An arginine caps the far end of the target chain, closing a long helix in which a stripe of leucines and isoleucines runs between charged side chains. The target is a MerR family transcriptional regulator from Bacteroidota, possibly a single domain of it, and the binder is a 92-residue minibinder with four helices. All structures and binding outcomes described here are computed predictions, not measurements.

Target sequence: MIKASELTKLYYSIGEVAEMFDVNTSLIRFWEKEFPSIKPKKNNKGNRLFSPKSVLELQNIYQLVKVDGHTLEGAKKALKSGEVILTQPELNKEELIGRLEGIREKLRALR

Starting binder, the first lead: SYLASLDGAESLINRAIDEVKNDPNISLEDTLDYIRYAEEGVKIIEENDPDSLERMRELAADFNEHAKDDKSEIAKILASFMETLVKVTAAQ

Backbone model:
């Protein structure tokens, strides 16, 4: 199960996402088509760029369909209703502050 | 102007830290997303590539679109931070 804090990059390629879930990129494309909430950006070359939010949404789909055995339509209903919440353990302020402090140190080093 | 822009960027990070500390209703998930943009921006400055300014402008535009409906103080602070990073990159 992927945690939000572990998704450190702004964007992930479709190959990276497929590797995270140990699935074929064709399955990721299929889920993108079937689940409209998954809206990857495309770069100037047309390649998909998946945000951490999109990756976590894909995690929810993976859990429902591949692990829990829901039908595709059952998974769509579960996600729409919000009855199945598969979001990762809660973030905390200390983690956010630490990352901001890291940015501050890098800015100081650019002097 | 490079050092002035860096000073402005650091001041905005200090304000962001204070906002995270002091806002009991802050969205942790949204704020994490915004921080990812800020981290990518600093990476672009560190790389200092011929296309860094174009990349920074695109990143700042992506931030503004991502945060367009968020009127929170943290979104405003980090939007200003991204704009300041454009200035830092332009001054490199």
């Amino acid at each position: 199960m992927i945690k939000a804090s572990e998704l450190t990059k702004l964007y992930y390629s479709i190959g990276e996402v497929a590797e995270m879930f140990d699935v074929n990129t064709s399955l990721i494309r299929f889920w993108e088509k079937e689940f409209p909430s998954i809206k990857p950006k495309k770069n100037n070359k047309g390649n998909r760029l998946f945000s951490p939010k999109s990756v976590l949404e894909l995690q929810n789909i993976y859990q429902l369909v591949k692990v829990d055995g829901h039908t595709l339509e059952g998974a769509k209903k579960a996600l729409k209703s919000g009855e199945v919440i598969l979001t990762q353990p809660e973030l905390n302020k200390e983690e956010l502050i630490g990352r901001l402090e890291g940015i501050r140190e890098k800015l100081r080093a650019l002097r | 102007s490079y050092l002035a822009s860096l000073d402005g960027a650091e001041s905005l990070i200090n304000r962001a830290i204070d906002e995270v500390k002091n806002d009991p209703n802050i969205s942790l998930e949204d704020t994490l997303d915004y921080i990812r943009y800020a981290e990518e921006g600093v990476k672009i400055i560190e790389e200092n590539d011929p296309d860094s300014l174009e990349r920074m402008r695109e990143l700042a535009a992506d931030f503004n679109e991502h945060a367009k409906d968020d009127k929170s103080e943290i979104a405003k602070i980090l939007a200003s931070f991204m704009e300041t990073l454009v200035k830092v990159t332009a001054a490199q």

The binder's first helix lies along the target's terminal helix, from Lys93 to Arg111. Its second helix covers target Leu96, Leu100 and Ile103 and reaches across to target Leu10 and Pro52.

## Variant 1: Leu32→Phe

The mutation under evaluation is Leu32→Phe, and the resulting binder is predicted to hold the target about as tightly as the current lead. In the binder's second helix, either side chain rests against target Leu91, Leu96 and Arg99, with the ring exchanging target Ala4 for Ser5. The extra bulk seems tolerated but unrewarded, and Leu32 stays.

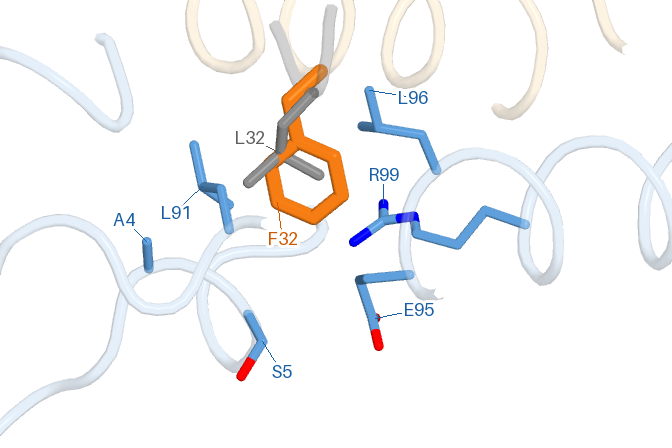
Leu32→Phe near target Ala4, Ser5, Leu91, Leu96 and Arg99, with the old side chain gray, the new one orange and target residues blue. Here and below, any dashes link polar atoms that lie close in one sampled model; some don't hold up in repeat predictions, and the text doesn't count them.

## Variant 2: Ile35→Tyr

The modeled complex suggests that Ile35→Tyr loosens binding relative to the current lead. Isoleucine in the second helix nestles against target Leu96 and Leu100, whereas tyrosine lies against target Arg99 and Ile103. Binder Ile13 and Ala16 also lose target Leu100, so the large ring probably disturbs a closely fitted hydrophobic cluster. The mutation is dropped.

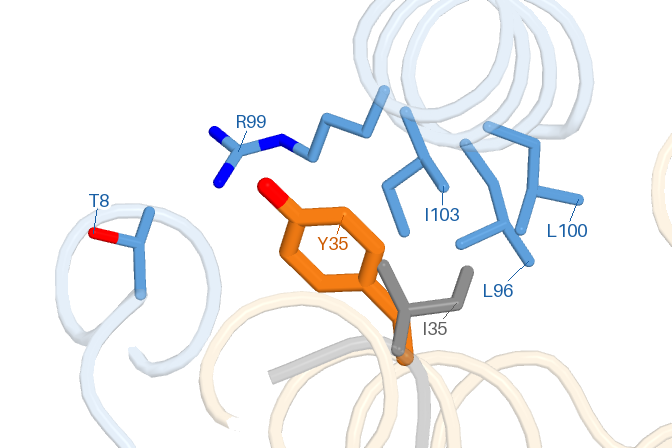
Ile35→Tyr with target Leu96, Arg99, Leu100 and Ile103.

## Variant 3: Lys21→Arg

Compared with the current lead, the binder carrying Lys21→Arg shows a predicted loss of affinity. At the end of the first helix, both residues touch target Ile97 and hydrogen-bond through the backbone to target Lys93, so local contacts do not explain the result. Farther away, binder Glu40 loses target Leu10, and binder Asp62 loses its salt bridge to target Lys41. Lys21 stays.

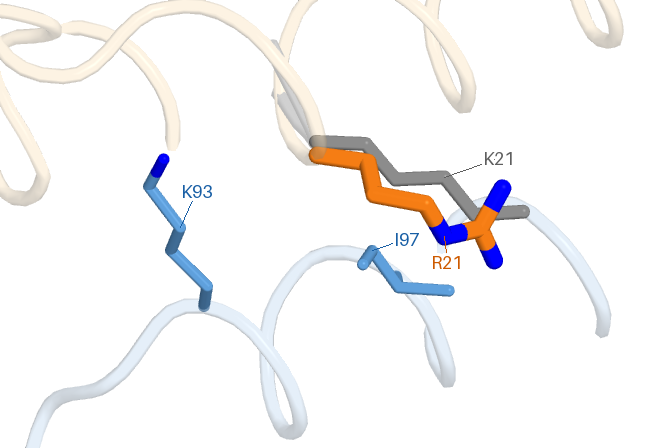
Lys21→Arg beside target Lys93 and Ile97.

## Variant 4: Tyr2→Arg and Glu83→Gln

Introduced together, Tyr2→Arg and Glu83→Gln leave predicted affinity about level with the current lead. Arginine, at the start of the first helix, preserves tyrosine's hydrogen bond to the backbone of target Leu110. Binder position 83, in the fourth helix, has no lasting target contact in either form. Neither mutation is kept.

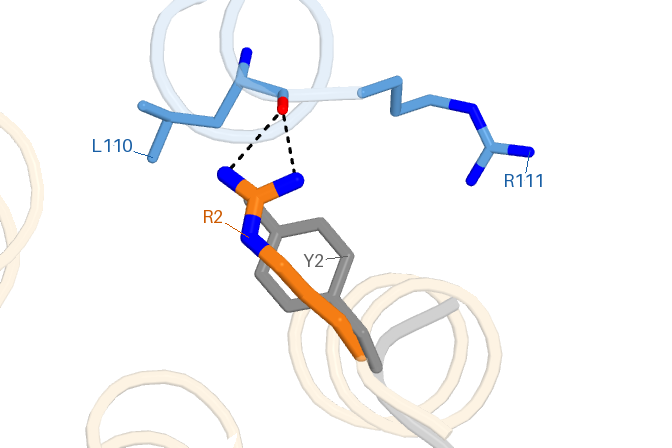
Tyr2→Arg beside target Leu110 and Arg111.

## Variant 5: Glu29→Leu

This variant places Glu29→Leu on the binder; predicted affinity rises above that of the current lead. Glutamate, early in the second helix, only grazes target Leu91, while leucine settles among target Lys53, Leu56, Val84 and Leu91. A nonpolar side chain plausibly suits this largely greasy patch better than a charge that is costly to bury.

Nearby, binder Asp30 gains a salt bridge to target Lys53, and binder Asp33 a hydrogen bond to target Ser51. This variant becomes the current lead.

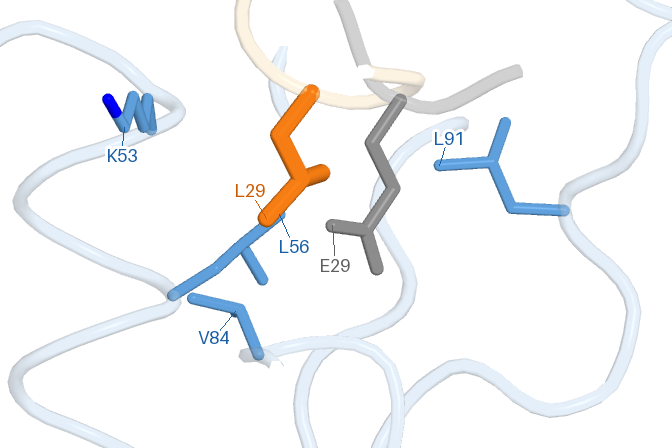
Glu29→Leu with target Lys53, Leu56, Val84 and Leu91.

## Variant 6: Ile13→Val and Leu28→Tyr

Here Ile13→Val and Leu28→Tyr are evaluated, and the result is modeled as a looser binder than the current lead. The shorter valine in the first helix no longer reaches target Ile103. Tyrosine in the second helix hydrogen-bonds to target Glu95, but binder positions 28, 29 and 32 all lose target Leu91. Lost packing may outweigh the new bond, though either mutation could be responsible. Both are discarded.

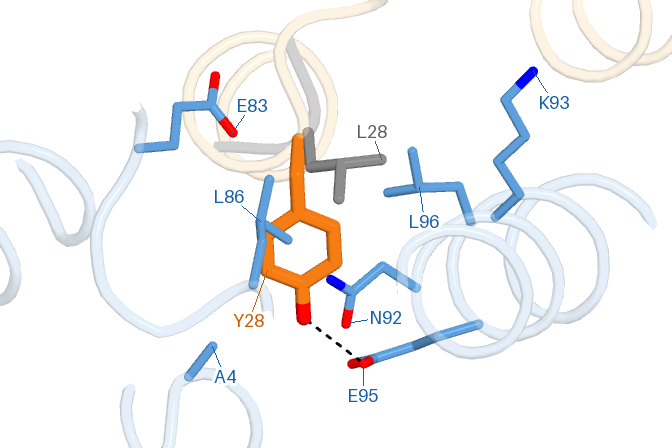
Leu28→Tyr with target Ala4, Asn92, Lys93, Glu95 and Leu96.

## Variant 7: Ser27→Asp and Asp62→Phe

The computed complex suggests that Ser27→Asp with Asp62→Phe weakens binding versus the current lead. The new aspartate, in a binder loop, pairs with target Lys53, but phenylalanine in the third helix gives up the salt bridge to target Lys41. Binder Asp33 also lets go of target Ser51 and Lys53. The new ion pair apparently cannot cover these losses, and the lead is unchanged.

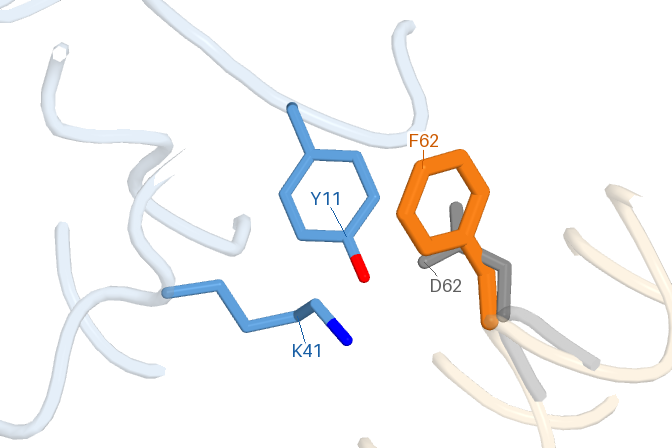
Asp62→Phe near target Tyr11 and Lys41.

## Variant 8: Leu29→Glu and Ser80→Glu

Against the current lead, the binder carrying Leu29→Glu and Ser80→Glu shows a drop in computed affinity. Restoring glutamate at position 29 undoes the packing around target Leu56 and Leu91, along with the neighboring polar links to target Lys53 and Ser51. Binder position 80, in the fourth helix, makes no stable target contact, so the reversal is the likelier cause. The lead keeps Leu29 and Ser80.

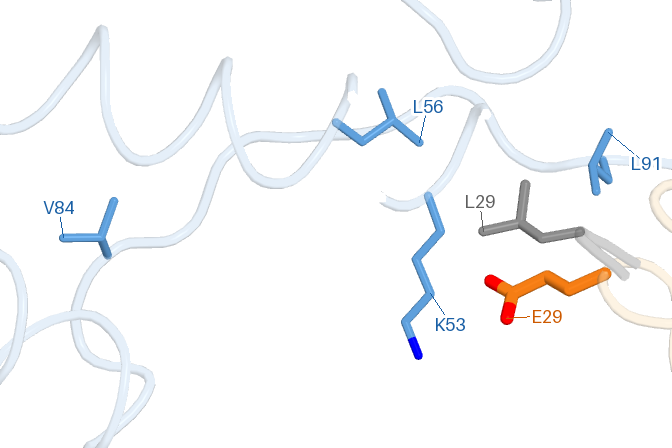
Leu29→Glu with target Lys53, Leu56, Val84 and Leu91.

## Variant 9: Glu46→Asn and Asp62→Tyr

Brought into the current lead, Glu46→Asn and Asp62→Tyr compromise predicted affinity. Position 46, late in the second helix, only skims the target before and after. Tyrosine at 62 cannot replace aspartate's charge opposite target Lys41, and binder Asp33 again loses target Ser51. This points to a role for binder Asp62 without isolating it, and both mutations are dropped.

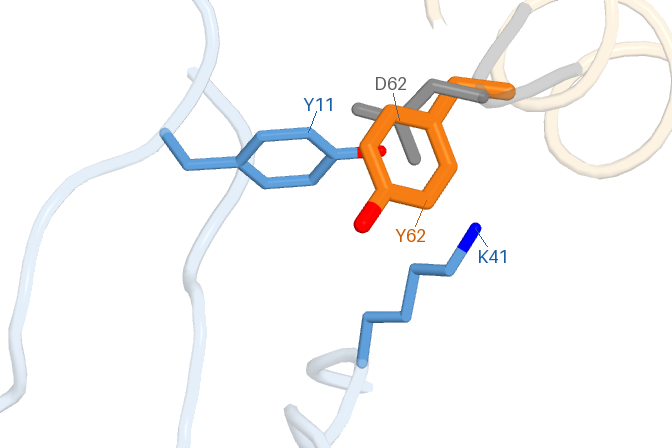
Asp62→Tyr near target Tyr11 and Lys41.

## Variant 10: Ile17→Val and Tyr37→Gln

This variant combines Ile17→Val and Tyr37→Gln; predicted affinity roughly matches the current lead. Valine in the first helix keeps target Leu100 but loses Glu101. Glutamine in the second keeps target Leu10 but loses the hydrogen bond to target Tyr11. The retained leucine contacts may be the ones that matter more. The lead stands.

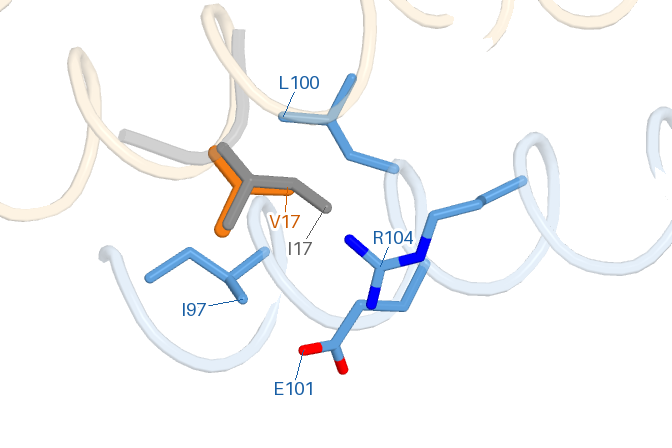
Ile17→Val with target Ile97, Leu100, Glu101 and Arg104.

## Variant 11: Leu6→Lys

With Leu6→Lys under evaluation, the binder is expected to be about as tight as the current lead. Leucine in the first helix leans on target Leu110 and Arg111. Lysine loses the latter, but still touches target Leu110 and hydrogen-bonds to its backbone. The trade looks even, and Leu6 remains.

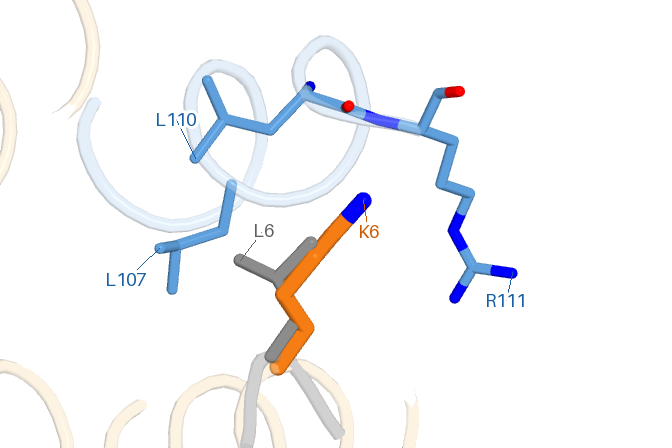
Leu6→Lys beside target Leu107, Leu110 and Arg111.

## Variant 12: Leu3→Lys and Ile17→Lys

The modeled complex suggests that Leu3→Lys and Ile17→Lys, both in the first helix, leave binding much as in the current lead. Binder Lys3 largely withdraws from target Arg111. Binder Lys17 keeps target Leu100 and forms a salt bridge with target Glu101, but sits near the positive target Arg104. Attraction and repulsion may cancel, and neither mutation is adopted.

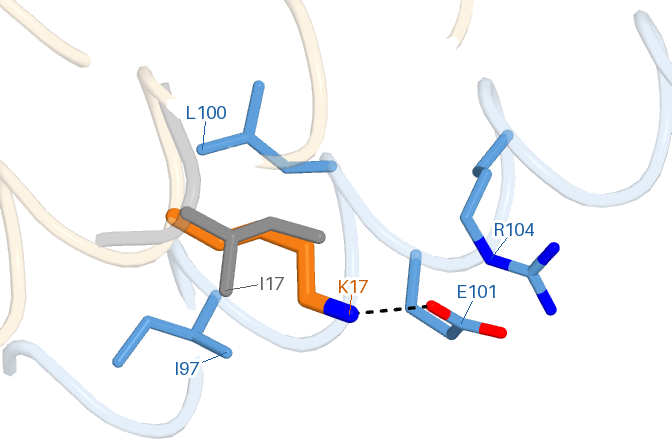
Ile17→Lys with target Ile97, Leu100, Glu101 and Arg104.

## Variant 13: Tyr37→Leu

In comparison with the current lead, the binder carrying Tyr37→Leu shows essentially no change in predicted affinity. Like glutamine earlier, leucine maintains contact with target Leu10 while giving up the hydrogen bond to target Tyr11. This single mutation strengthens the inference that the bond is dispensable. Tyr37 stays.

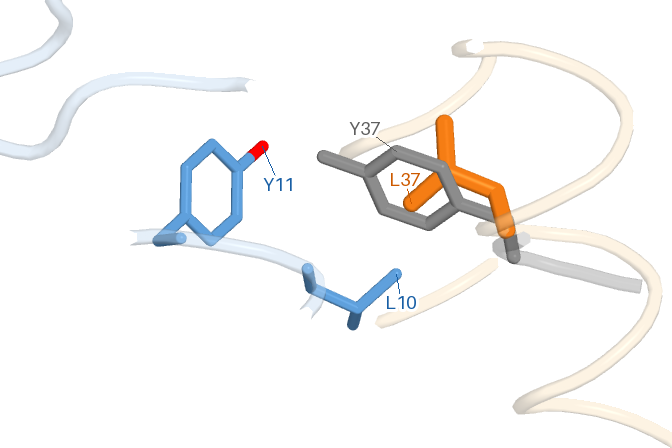
Tyr37→Leu beside target Leu10 and Tyr11.

## Variant 14: Asp7→Ser and Ser27→Ala

Introduced into the current lead, Asp7→Ser and Ser27→Ala improve predicted affinity. Serine in the first helix gives up a salt bridge to target Arg111, and alanine in the loop loses a glancing contact with target Glu83. Binder Ile26 now meets target Lys93, which binder Leu28 releases. These contacts do not readily explain the gain, and neither mutation can take sole credit. Both are carried forward in the new lead.

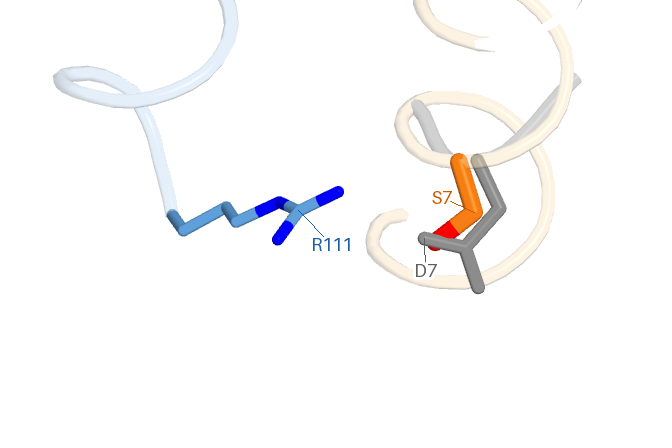
Asp7→Ser beside target Arg111.

## Variant 15: Arg36→Ile and Ser80→Ala

This variant pairs Arg36→Ile with Ser80→Ala; computed affinity stays close to that of the current lead. In the second helix, arginine hydrogen-bonds to the backbone of target Ala4 and Leu7 but lies near the like-charged target Arg99. Isoleucine sheds both the bonds and the charge, fitting against target Leu10, Pro52 and Arg99 in what may be a balanced exchange. Binder position 80 still has no firm target contact. Neither mutation is kept.

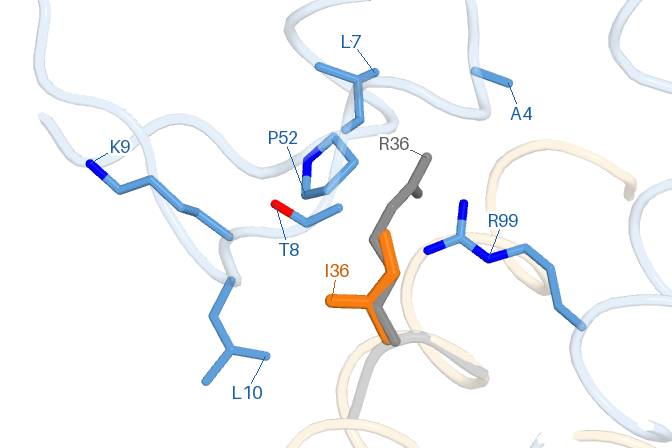
Arg36→Ile with target Ala4, Leu7, Leu10, Pro52 and Arg99.

## Variant 16: Lys21→Arg and Glu83→Gln

The pair being evaluated is Lys21→Arg and Glu83→Gln, and the binder is predicted to be about as tight as the current lead. Arginine keeps the backbone hydrogen bond to target Lys93 but leaves target Ile97, while binder position 83 remains uninvolved. The earlier penalty for Arg21 does not recur, so it may depend on the surrounding sequence. The lead is unchanged.

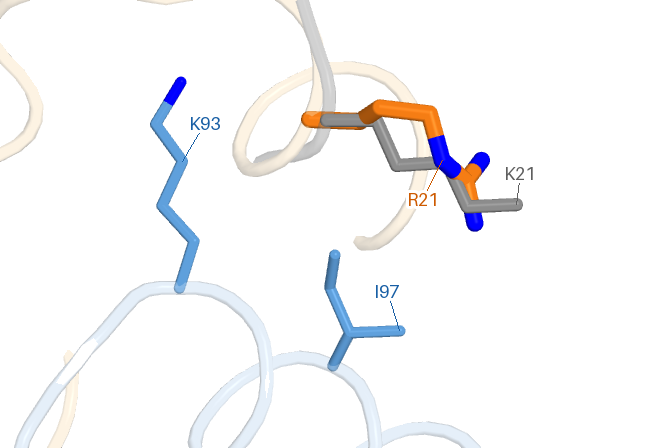
Lys21→Arg with target Lys93 and Ile97.

## Variant 17: Arg36→Val and Glu54→Ala

The modeled complex suggests that Arg36→Val with Glu54→Ala tightens binding versus the current lead. Valine trades arginine's hydrogen bonds for contact with target Leu10 and removes the positive charge beside target Arg99. Binder Leu32 gains target Pro52, and binder Asp62 hydrogen-bonds to target Tyr11.

Isoleucine also removes that charge, with no predicted gain, so relief of repulsion is an incomplete explanation. Valine's smaller size may help, or Ala54 may act indirectly from the binder's third helix, where it has no persistent target contact. Both mutations enter the lead.

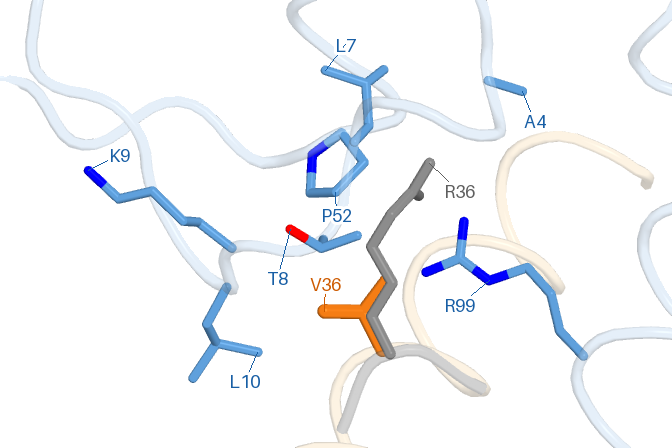
Arg36→Val with target Ala4, Leu7, Leu10, Pro52 and Arg99.

## Variant 18: Asp33→Thr and Asp62→Glu

Compared with the current lead, the binder carrying Asp33→Thr and Asp62→Glu shows a large loss of predicted affinity. Threonine in the second helix keeps the hydrogen bond to the backbone of target Lys53, but loses the packing there and the bond to target Ser51. Glutamate preserves the charge at 62, yet forfeits the links to target Tyr11 and Lys41. Side-chain length and shape appear to matter, although the two effects cannot be separated. Both aspartates stay.

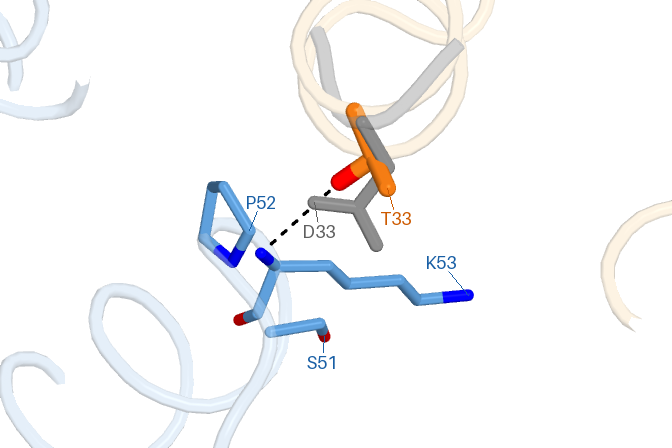
Asp33→Thr beside target Ser51, Pro52 and Lys53.

## Variant 19: Asn22→Glu and Leu29→Lys

Placed in the current lead, Asn22→Glu and Leu29→Lys severely compromise predicted affinity. Position 22, ending the first helix, loses only a faint contact with target Lys93. Lysine at 29 abandons target Lys53, Leu56 and Ile85 and scarcely reaches Leu91, while binder Asp30 loses its salt bridge to target Lys53. Taken with the glutamate results, this suggests that the patch disfavors either charge. The variant is set aside.

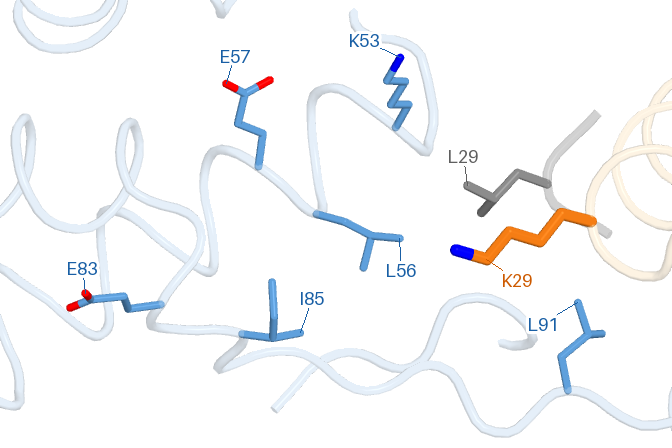
Leu29→Lys with target Lys53, Leu56, Ile85 and Leu91.

## What the predictions favor

The best design is variant 17, which carries Asp7→Ser, Ser27→Ala, Glu29→Leu, Arg36→Val and Glu54→Ala. It is predicted to bind far better than the starting design, and its interface is modeled with confidence.

Final binder: SYLASLSGAESLINRAIDEVKNDPNIALLDTLDYIVYAEEGVKIIEENDPDSLARMRELAADFNEHAKDDKSEIAKILASFMETLVKVTAAQ

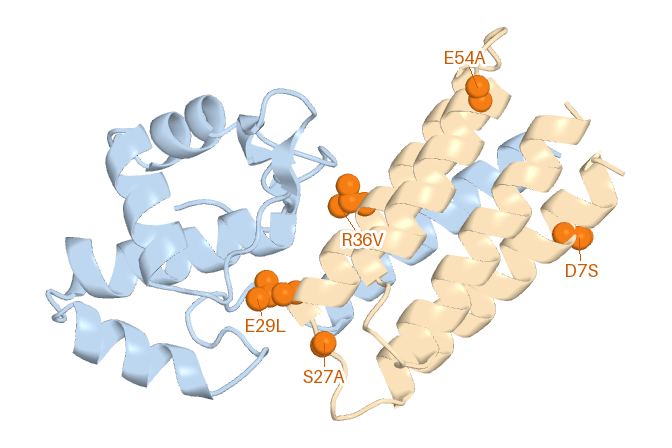
The final complex, with the target pale blue, the binder pale orange and side chains that differ from the start as orange spheres.

The predictions favor a binder that covers the target's terminal helix with compact aliphatic side chains. Binder Ile13, Leu28 and Ile35 supply these around target Leu96, Leu100 and Ile103, flanked by salt bridges from binder Glu10 and Glu39 to target arginines. The clearest single preference is for leucine at binder position 29, facing target Leu56 and Leu91. Valine at 36 and the small residues at 7, 27 and 54 are favored too, though only as tested in pairs.

Polar contacts appear best served by short acidic side chains: binder Asp30 and Asp33 against target Lys53 and Ser51, and binder Asp62 against target Lys41 and Tyr11. Binder positions 2, 3, 6, 17, 32 and 37 tolerate the replacements tried. The changes to avoid, as modeled, are a charge at 29, tyrosine at 35 and, on the weaker evidence of paired mutations, valine at 13, tyrosine at 28 and the loss of aspartate at 33 or 62.